# Fitting a minibinder to the ribonuclease VapC

The site on the bacterial ribonuclease VapC posed a mixed chemical problem. Acidic side chains lay beside aromatic ones on a largely helical surface, next to an extended tail with exposed backbone. A binder had to accommodate charge, nonpolar surface and backbone hydrogen bonding within one interface. All structures and binding effects described here came from computational prediction, not from experiment.

Target sequence: MRVLIDTNIWLDIVLGREEFYDPAFAVLCECIDGDEEMCVAATTLKDVFYIVERLQGAEAAYGAVERMLELARVVAVDDLVCRRALDLERPDYEDGIIAAAAEADAVDLIVTRDEDAFAEAAARRLTPVQLMVECGWEVAAI

Starting binder sequence: MSSEEEVEEFKEELRRLLRSEDVTSITLRAYYRRRRGYYLLIFRFTLSDGTSVPVDIDVPADRFDEVVEFYRRLKEEVERRQ

Computed backbone of the complex, before any changes:
């Protein structure tokens, strides 16, 4: 199954965002364990780089992108995707690009924290919390 | 799922890491994976140079408390070194 992980989910993992980390980590593990094809939009790599660079510096930003590329296949953002994106997810062109890239690559699942996002996409949508619950992950008290 | 022998080997591996490296902190994340029927435990060692070393193990439910107590003893030892 082709699973597109949106920008905020990658950031939850890379930055260790306490509130969101555990469900995002569960998504990563389930994709690896299930031998799913994780996908990332080319524009997401750029966004993660710039955010991580500002918060943790250039070395951390390059490290984050390297790890993402080890885990995921880049879905293309070409002329057709950029033009198609104008018709999707208005007024958020960045989400439009993600939706159009997912459509062009025949992505099966988009993982996002926003349940209302990507409503026009053919792909199924899940939040990390929904996936964590469906797969039976529970945070254990220490 | 790790056997009793595998849990003991894991503990020894972590003791070796503590002896061979300048560890400044240890953290633990734990998840119960209901569909698999075991716990996933991720120890994270921070070394004095800032290096982060993750070491993980799948633990049967009846050994969970034991491995968590082992974590607490390692954490206390690291804190004593400070």
């Amino acid at each position: 199954m082709r699973v597109l992980i949106d920008t905020n989910i990658w950031l939850d993992i890379v930055l260790g965002r306490e509130e969101f980390y555990d469900p995002a980590f569960a998504v990563l593990c389930e994709c690896i364990d299930g031998d799913e094809e994780m996908c990332v939009a080319a524009t997401t790599l750029k966004d993660v780089f710039y955010i991580v660079e500002r918060l943790q510096g250039a070395e951390a930003a390059y490290g984050a992108v390297e790890r993402m590329l080890e885990l995921a296949r880049v879905v293309a953002v070409d002329d057709l995707v950029c033009r198609r994106a104008l018709d999707l997810e208005r007024p958020d062109y960045e989400d439009g690009i993600i939706a159009a890239a997912a459509e062009a690559d025949a992505v099966d699942l988009i993982v996002t924290r926003d349940e209302d996002a990507f409503a026009e996409a053919a792909a199924r949508r899940l939040t990390p919390v929904q996936l964590m619950v469906e797969c039976g992950w529970e945070v254990a008290a220490i | 799922m790790s056997s009793e022998e595998e849990v003991e080997e894991f503990k020894e591996e972590l003791r070796r890491l503590l002896r061979s490296e300048d560890v400044t902190s240890i953290t633990l994340r734990a998840y119960y994976r209901r569909r698999r029927g075991y716990y996933l435990l991720i120890f994270r060692f921070t070394l004095s140079d800032g290096t982060s070393v993750p070491v993980d193990i799948d633990v049967p439910a009846d050994r969970f408390d034991e491995v968590v107590e082992f974590y607490r003893r390692l954490k206390e030892e690291v804190e004593r070194r400070q």

The 82-residue starting binder paired its first strand with the target's tail, through backbone hydrogen bonds from its Ala30 and Tyr32 to the target's Ala140 and Glu138. Several binder arginines formed salt bridges, and its second helix touched the target's Ile142. Each design below was made from, and compared with, the working design, meaning the best one up to that point. Substitutions always refer to the binder.

## Tyr31Asp/Phe64Ala/Val68Gln

After Tyr31Asp/Phe64Ala/Val68Gln, the binder was predicted to hold the target far more loosely than the starting design did, and no reliable complex emerged. On the first strand, Tyr31 had hydrogen-bonded to the target's Asp22 and packed against its Phe25, Trp137 and Val139. Aspartate would remove that ring and bring negative charge toward an acid. The other substitutions replaced nonpolar contacts with the target's tail, so the blame could not be divided.

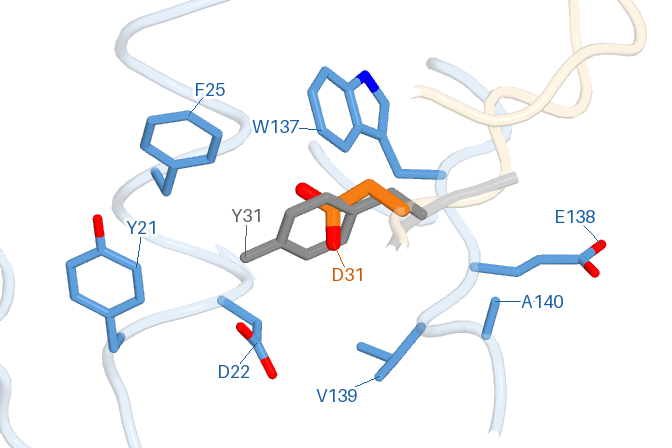
Tyr31Asp, overlaid on the earlier pose near the target's Asp22, Phe25, Trp137 and Val139, with the old side chain gray, the new one orange and target residues blue. Throughout, dashed lines are the polar contacts of just the one model drawn; the description keeps to bonds found in a majority of the models.

## Phe64His/Arg72Ala

Engineered into the second helix, Phe64His/Arg72Ala preserved predicted binding. Phe64 had rested on the target's Ala140, whereas histidine hydrogen-bonded to the backbone of neighboring Ala141, plausibly an even trade. The binder's Arg72 had only grazed the target's Ile142, leaving alanine little to lose. The starting design was retained.

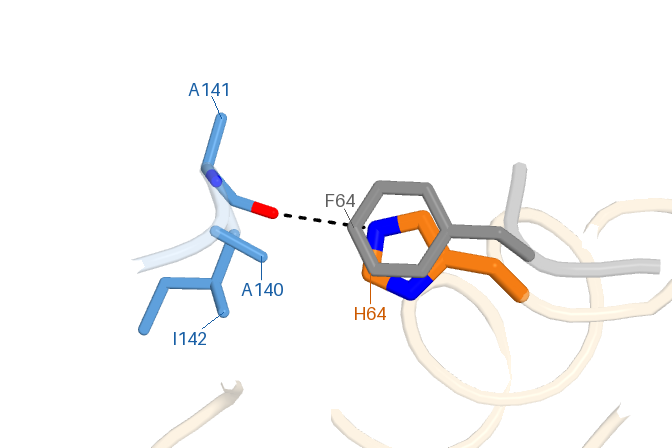
Phe64His beside the target's Ala140, Ala141 and Ile142.

## Arg34Gly/Arg36Phe

The binder bearing Arg34Gly/Arg36Phe outperformed the starting design in prediction and became the working design. In the loop after the first strand, Gly34 gave up arginine's backbone hydrogen bond to the target's Gly136 and salt bridge to its Glu138. Phe36 packed against the target's Asp33, replacing another salt bridge.

Nearby, the binder's Arg35 gained a salt bridge to the target's Glu30, and its Tyr38 a hydrogen bond to the target's Asp33. Exposed ion pairs often contribute little because water competes for them, and glycine may have let the loop settle differently.

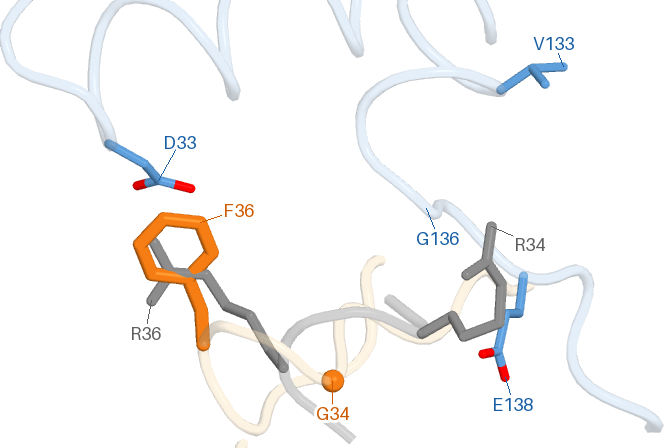
Arg34Gly/Arg36Phe with the target's Asp33, Gly136 and Glu138.

## Arg33Gln/Asp56Pro

Introduced next, Arg33Gln/Asp56Pro produced a gain in predicted binding, and both were carried forward. Gln33 exchanged salt bridges with the target's Glu30 and Asp33 for a hydrogen bond to Glu30, still packing on the target's Trp137. On the third strand, Pro56 lost a hydrogen bond to the target's Tyr21 but stayed against its Phe25.

The binder's Leu40 also gained contact with the target's Ala26 and Cys29. Closer packing, and one less charge beside an aromatic ring, may explain the pair's effect.

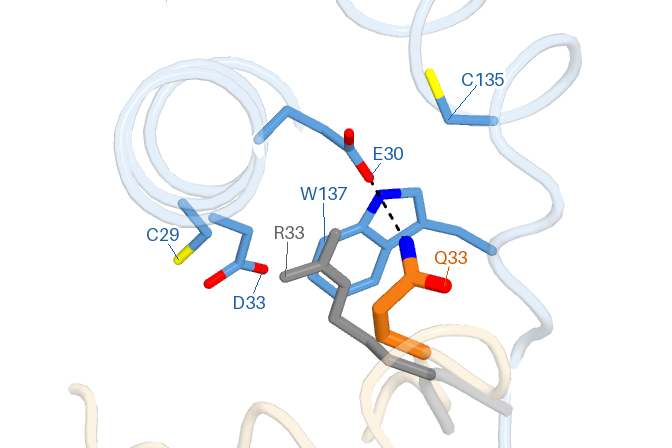
Arg33Gln among the target's Glu30, Asp33 and Trp137.

## Arg29Leu/Val68Ala

Arg29Leu/Val68Ala was predicted to reduce affinity sharply, leaving no dependable pose. Arg29, on the first strand, had formed a salt bridge with the target's Asp22 and a hydrogen bond to its Glu18 backbone. Leucine could supply neither. Shortening Val68 probably also weakened packing on the target's Ile142.

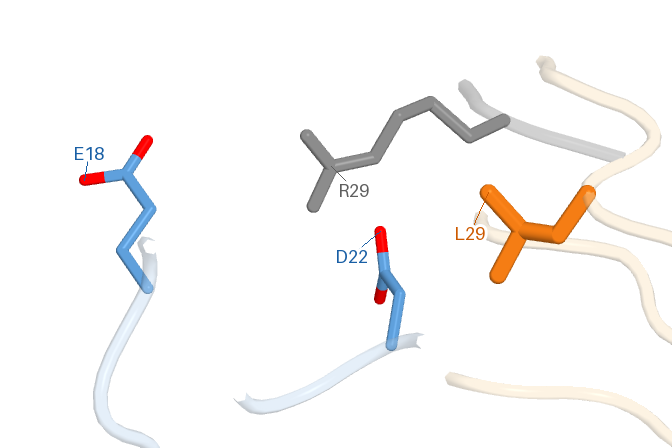
Arg29Leu near the target's Glu18 and Asp22.

## Leu17Ile/Tyr38Lys

After Leu17Ile/Tyr38Lys, the modelled binder held on about as tightly as the working design, which was kept. Position 17, in the first helix, made no consistent target contact. On the second strand, Lys38 replaced tyrosine's hydrogen bond to the target's Asp33 with a salt bridge but lost contact with its Trp137. The binder's Asp58 now lay close to that same acid, perhaps offsetting the attraction.

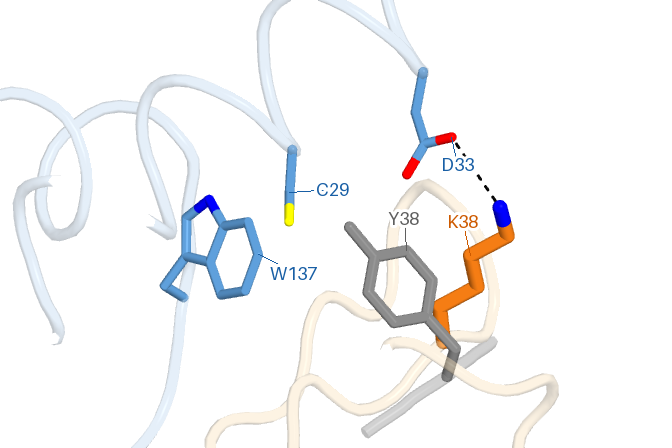
Tyr38Lys with the target's Cys29, Asp33 and Trp137.

## Phe36Arg/Arg44Trp

Phe36Arg/Arg44Trp left computed binding essentially unchanged and was not adopted. Arg36 still packed on the target's Asp33, while bonding to its backbone and pairing with the target's Glu30. On the second strand, Trp44 lost arginine's hydrogen bond to the target's Gly16 backbone, but packed on its Glu18 and Tyr21 and hydrogen-bonded to its Asp22. Both positions appeared to tolerate a different large side chain.

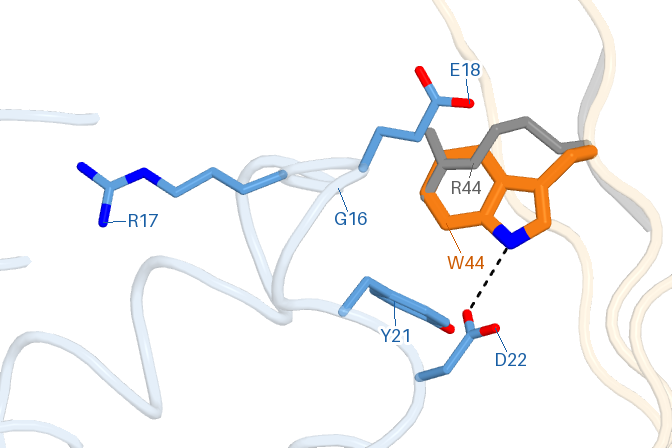
Arg44Trp among the target's Gly16, Glu18, Tyr21 and Asp22.

## Arg44His/Tyr71Phe

The binder bearing Arg44His/Tyr71Phe was predicted to perform like the working design and did not replace it. Like tryptophan, His44 packed on the target's Tyr21 and hydrogen-bonded to its Asp22. In the second helix, Phe71 lost tyrosine's contact with the target's Ile142, suggesting that this contact was dispensable.

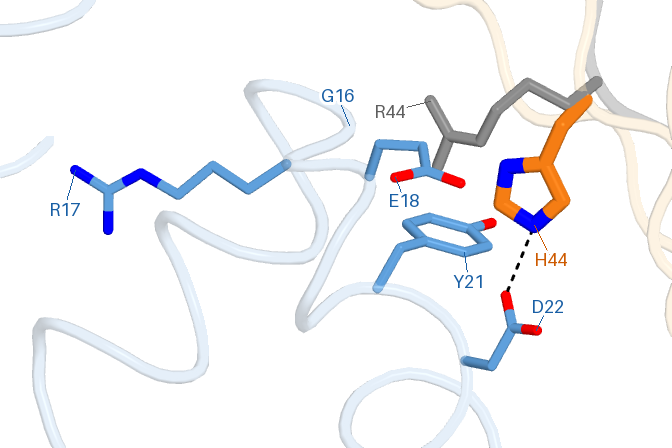
Arg44His near the target's Gly16, Glu18, Tyr21 and Asp22.

## Ala30Met/Phe36Asn

Introducing Ala30Met/Phe36Asn produced a large loss in predicted binding. Met30 kept the backbone hydrogen bond to the target's Ala140 and added packing along the tail through Ile142. Asn36 hydrogen-bonded to the target's Asp33 instead of packing on it. These contacts did not readily explain the loss, although methionine may have crowded the strand pairing, or the loop may have missed its ring.

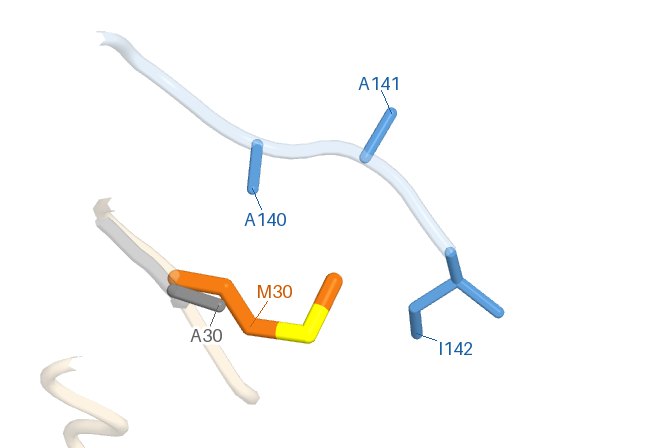
Ala30Met alongside the target's Ala140, Ala141 and Ile142.

## Arg29Asp/Tyr71Asp

Arg29Asp/Tyr71Asp was expected to reduce affinity greatly. Asp29 put a negative charge beside the target's Asp22, where arginine had formed a salt bridge, and Asp71 no longer touched the target's Ile142. The binder shifted, and its Arg44 lost the bond to the target's Gly16. Repulsion was a likely contributor, though an acid at position 71 might also have disturbed the fold.

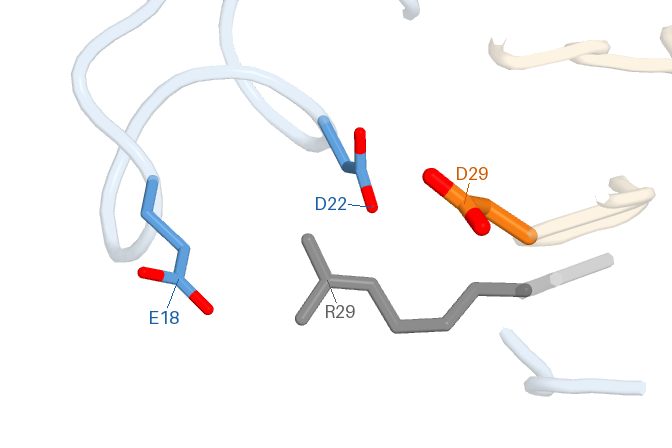
Arg29Asp with the target's Glu18 and Asp22.

## Ala30Gly/Tyr38Ser

After Ala30Gly/Tyr38Ser, the predicted hold on the target was much looser, with no trustworthy placement of the binder. Glycine can make the backbone bond that Ala30 had made to the target's Ala140, but its flexibility tends to destabilize strands. Serine was probably too short to replace Tyr38 against the target's Asp33 and Trp137.

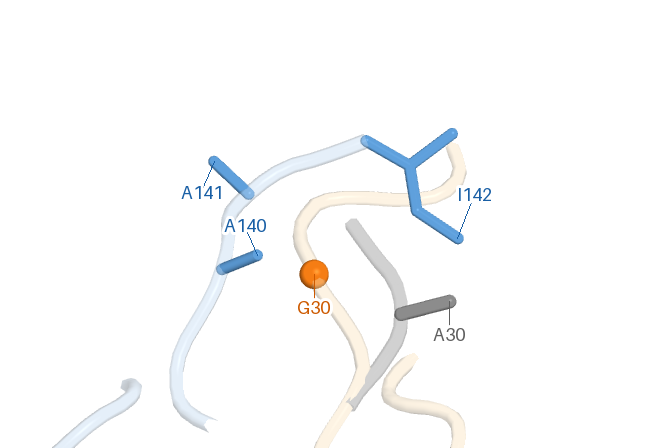
Ala30Gly beside the target's Ala140, Ala141 and Ile142.

## Ile42Leu/Ser52Asp

Engineered into the working design, Ile42Leu/Ser52Asp loosened modelled binding substantially. On the second strand, Ile42 had packed on the target's Tyr21 and Asp22, whereas leucine met its Phe25 and Ala26. The binder's Tyr31 and Gln33 lost their hydrogen bonds to the target's Asp22 and Glu30, so the altered branching may have displaced the sheet. Asp52 also placed an acid where serine had brushed the target's Glu18.

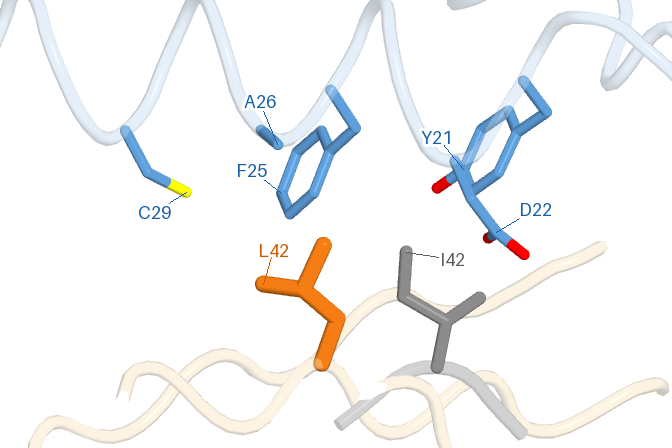
Ile42Leu among the target's Tyr21, Asp22, Phe25 and Ala26.

## Arg44Gln/Pro56Ser

The binder bearing Arg44Gln/Pro56Ser underperformed the working design in prediction. Unlike arginine, tryptophan or histidine, Gln44 made no lasting target contact. Ser56 stayed on the target's Phe25 and hydrogen-bonded to its Tyr21, as the original aspartate had. The binder's Leu40 lost the target's Cys29, so poorer packing may have added to the cost.

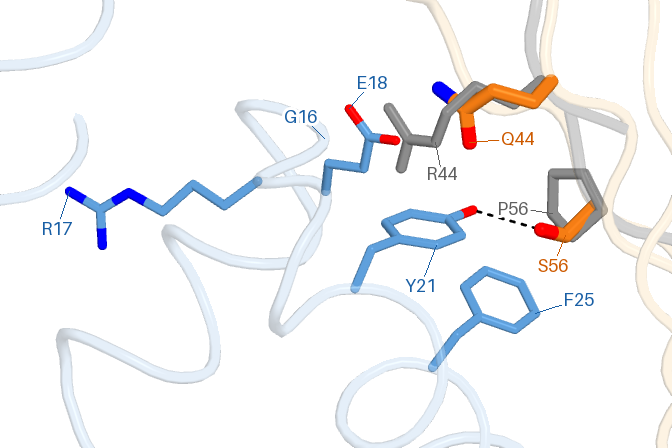
Arg44Gln/Pro56Ser with the target's Gly16, Glu18, Tyr21 and Phe25.

## Pro54Leu/Arg72Trp

Pro54Leu/Arg72Trp produced a steep drop in computed binding. On the third strand, Pro54 had fitted against the target's Gly16 and Tyr21, while leucine reached its Tyr21 and Phe25. Trp72, like arginine, scarcely met the target's Ile142. The binder's Gln33, Arg35 and Phe36 lost interactions with the target's Glu30 and Asp33, suggesting that added bulk had unseated the loop.

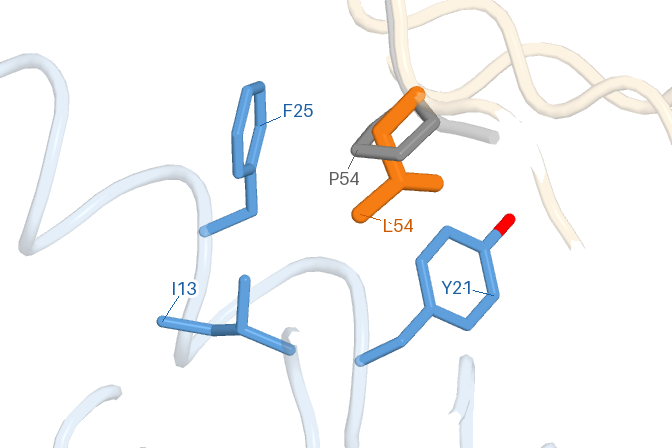
Pro54Leu near the target's Ile13, Tyr21 and Phe25, with the earlier binder overlaid on the new pose.

## Phe10Val/Phe36Gly

Phe10Val/Phe36Gly was predicted to reduce affinity severely. Gly36 abandoned the packing on the target's Asp33 and, following the binder's Gly34, may have made the loop too flexible. Position 10, in the first helix, had no regular target contact before or after, but shrinking it could have weakened the binder's core.

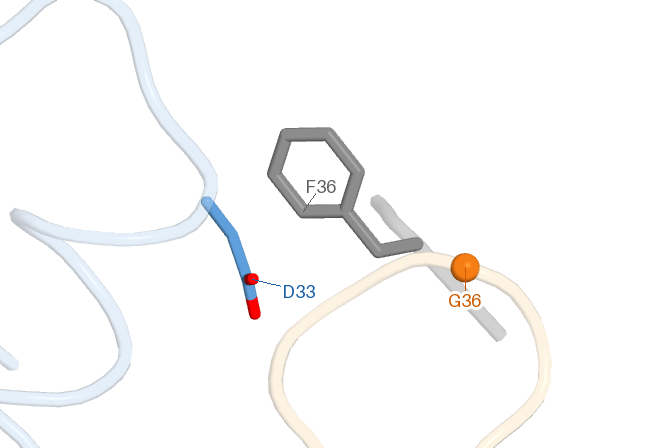
Phe36Gly beside the target's Asp33.

## Tyr39Leu/Leu40Glu/Val68Ala

After Tyr39Leu/Leu40Glu/Val68Ala, the binder was predicted to hold on far more loosely, and its position became uncertain. Leu40, on the second strand, had nestled among the target's Phe25, Ala26, Cys29 and Trp137. Burying glutamate there would strip water from a charge without offering it a partner. Tyr39 and Val68 had both packed on the target's tail, so their replacement may also have mattered.

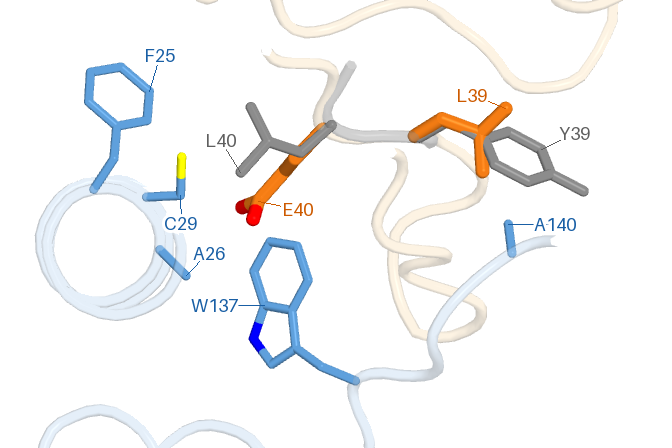
Tyr39Leu/Leu40Glu, overlaid on the earlier pose, with the target's Phe25, Ala26, Cys29, Trp137 and Ala140.

## Tyr38Lys/Thr46Tyr/Asp58Tyr

Engineered into the working design, Tyr38Lys/Thr46Tyr/Asp58Tyr tightened predicted binding, and all three were kept. Lys38 again formed a salt bridge with the target's Asp33. Positions 46 and 58, on the second and third strands, had previously made no stable target contact. Now Tyr46 packed on and hydrogen-bonded to the target's Glu18, while Tyr58 hydrogen-bonded to its Asp33 and packed on its Cys29 and Trp137.

Tyr38Lys had brought no gain alongside Leu17Ile, which pointed to the tyrosines or to cooperation. Tyr58 plausibly supplied the aromatic contact that Lys38 surrendered, while removing an awkward negative charge.

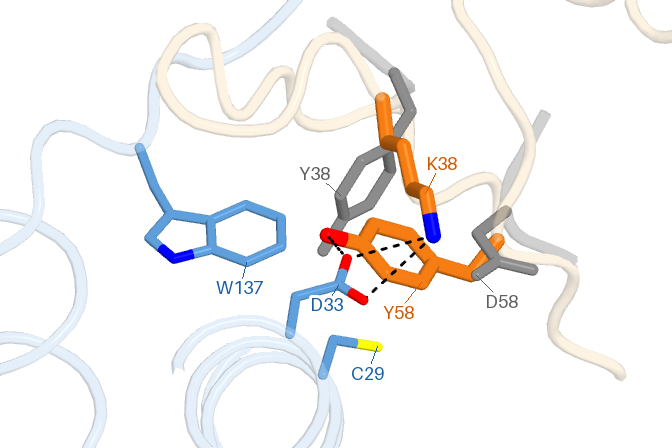
Tyr38Lys/Asp58Tyr with the target's Cys29, Asp33 and Trp137.

## What the target asked of a binder

The best design combined Arg33Gln, Arg34Gly, Arg36Phe, Tyr38Lys, Thr46Tyr, Asp56Pro and Asp58Tyr. It was predicted to bind far better than the starting design, through a confidently modelled interface.

Final binder sequence: MSSEEEVEEFKEELRRLLRSEDVTSITLRAYYQGRFGKYLLIFRFYLSDGTSVPVPIYVPADRFDEVVEFYRRLKEEVERRQ

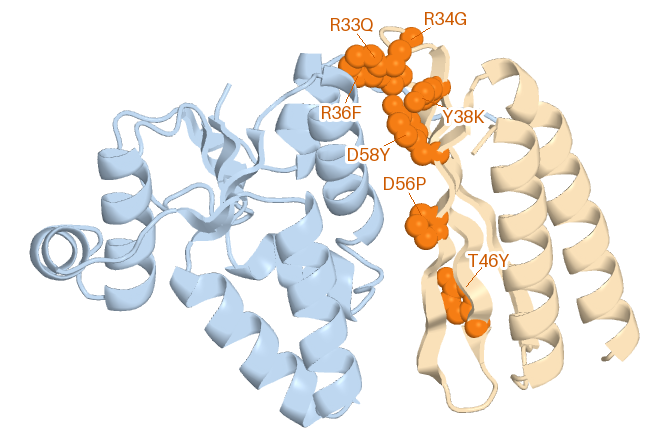
The final complex, with the target pale blue, the binder pale orange and side chains that differ from the start as orange spheres.

Because substitutions came in groups, preferences at single positions remained inferences. The predictions favored a strand paired with the target's tail through the binder's Ala30 and Tyr32, with Leu28, Tyr39 and Val68 packing alongside. They favored covering the target's Tyr21, Phe25, Cys29 and Trp137 with the binder's nonpolar Leu40, Ile42, Pro54 and Pro56 and aromatic Tyr31 and Tyr58.

Around the target's acids, the predictions favored tyrosines at binder positions 31, 46 and 58, which both packed and hydrogen-bonded, together with Gln33, Arg35 and Lys38. Position 36 suited phenylalanine or arginine, and position 44 suited arginine or a ring able to hydrogen-bond. They argued against replacing the binder's Arg29 or Ala30, shrinking position 36, reshaping positions 42 and 54, and placing acids beside the target's Asp22 or against its nonpolar patch.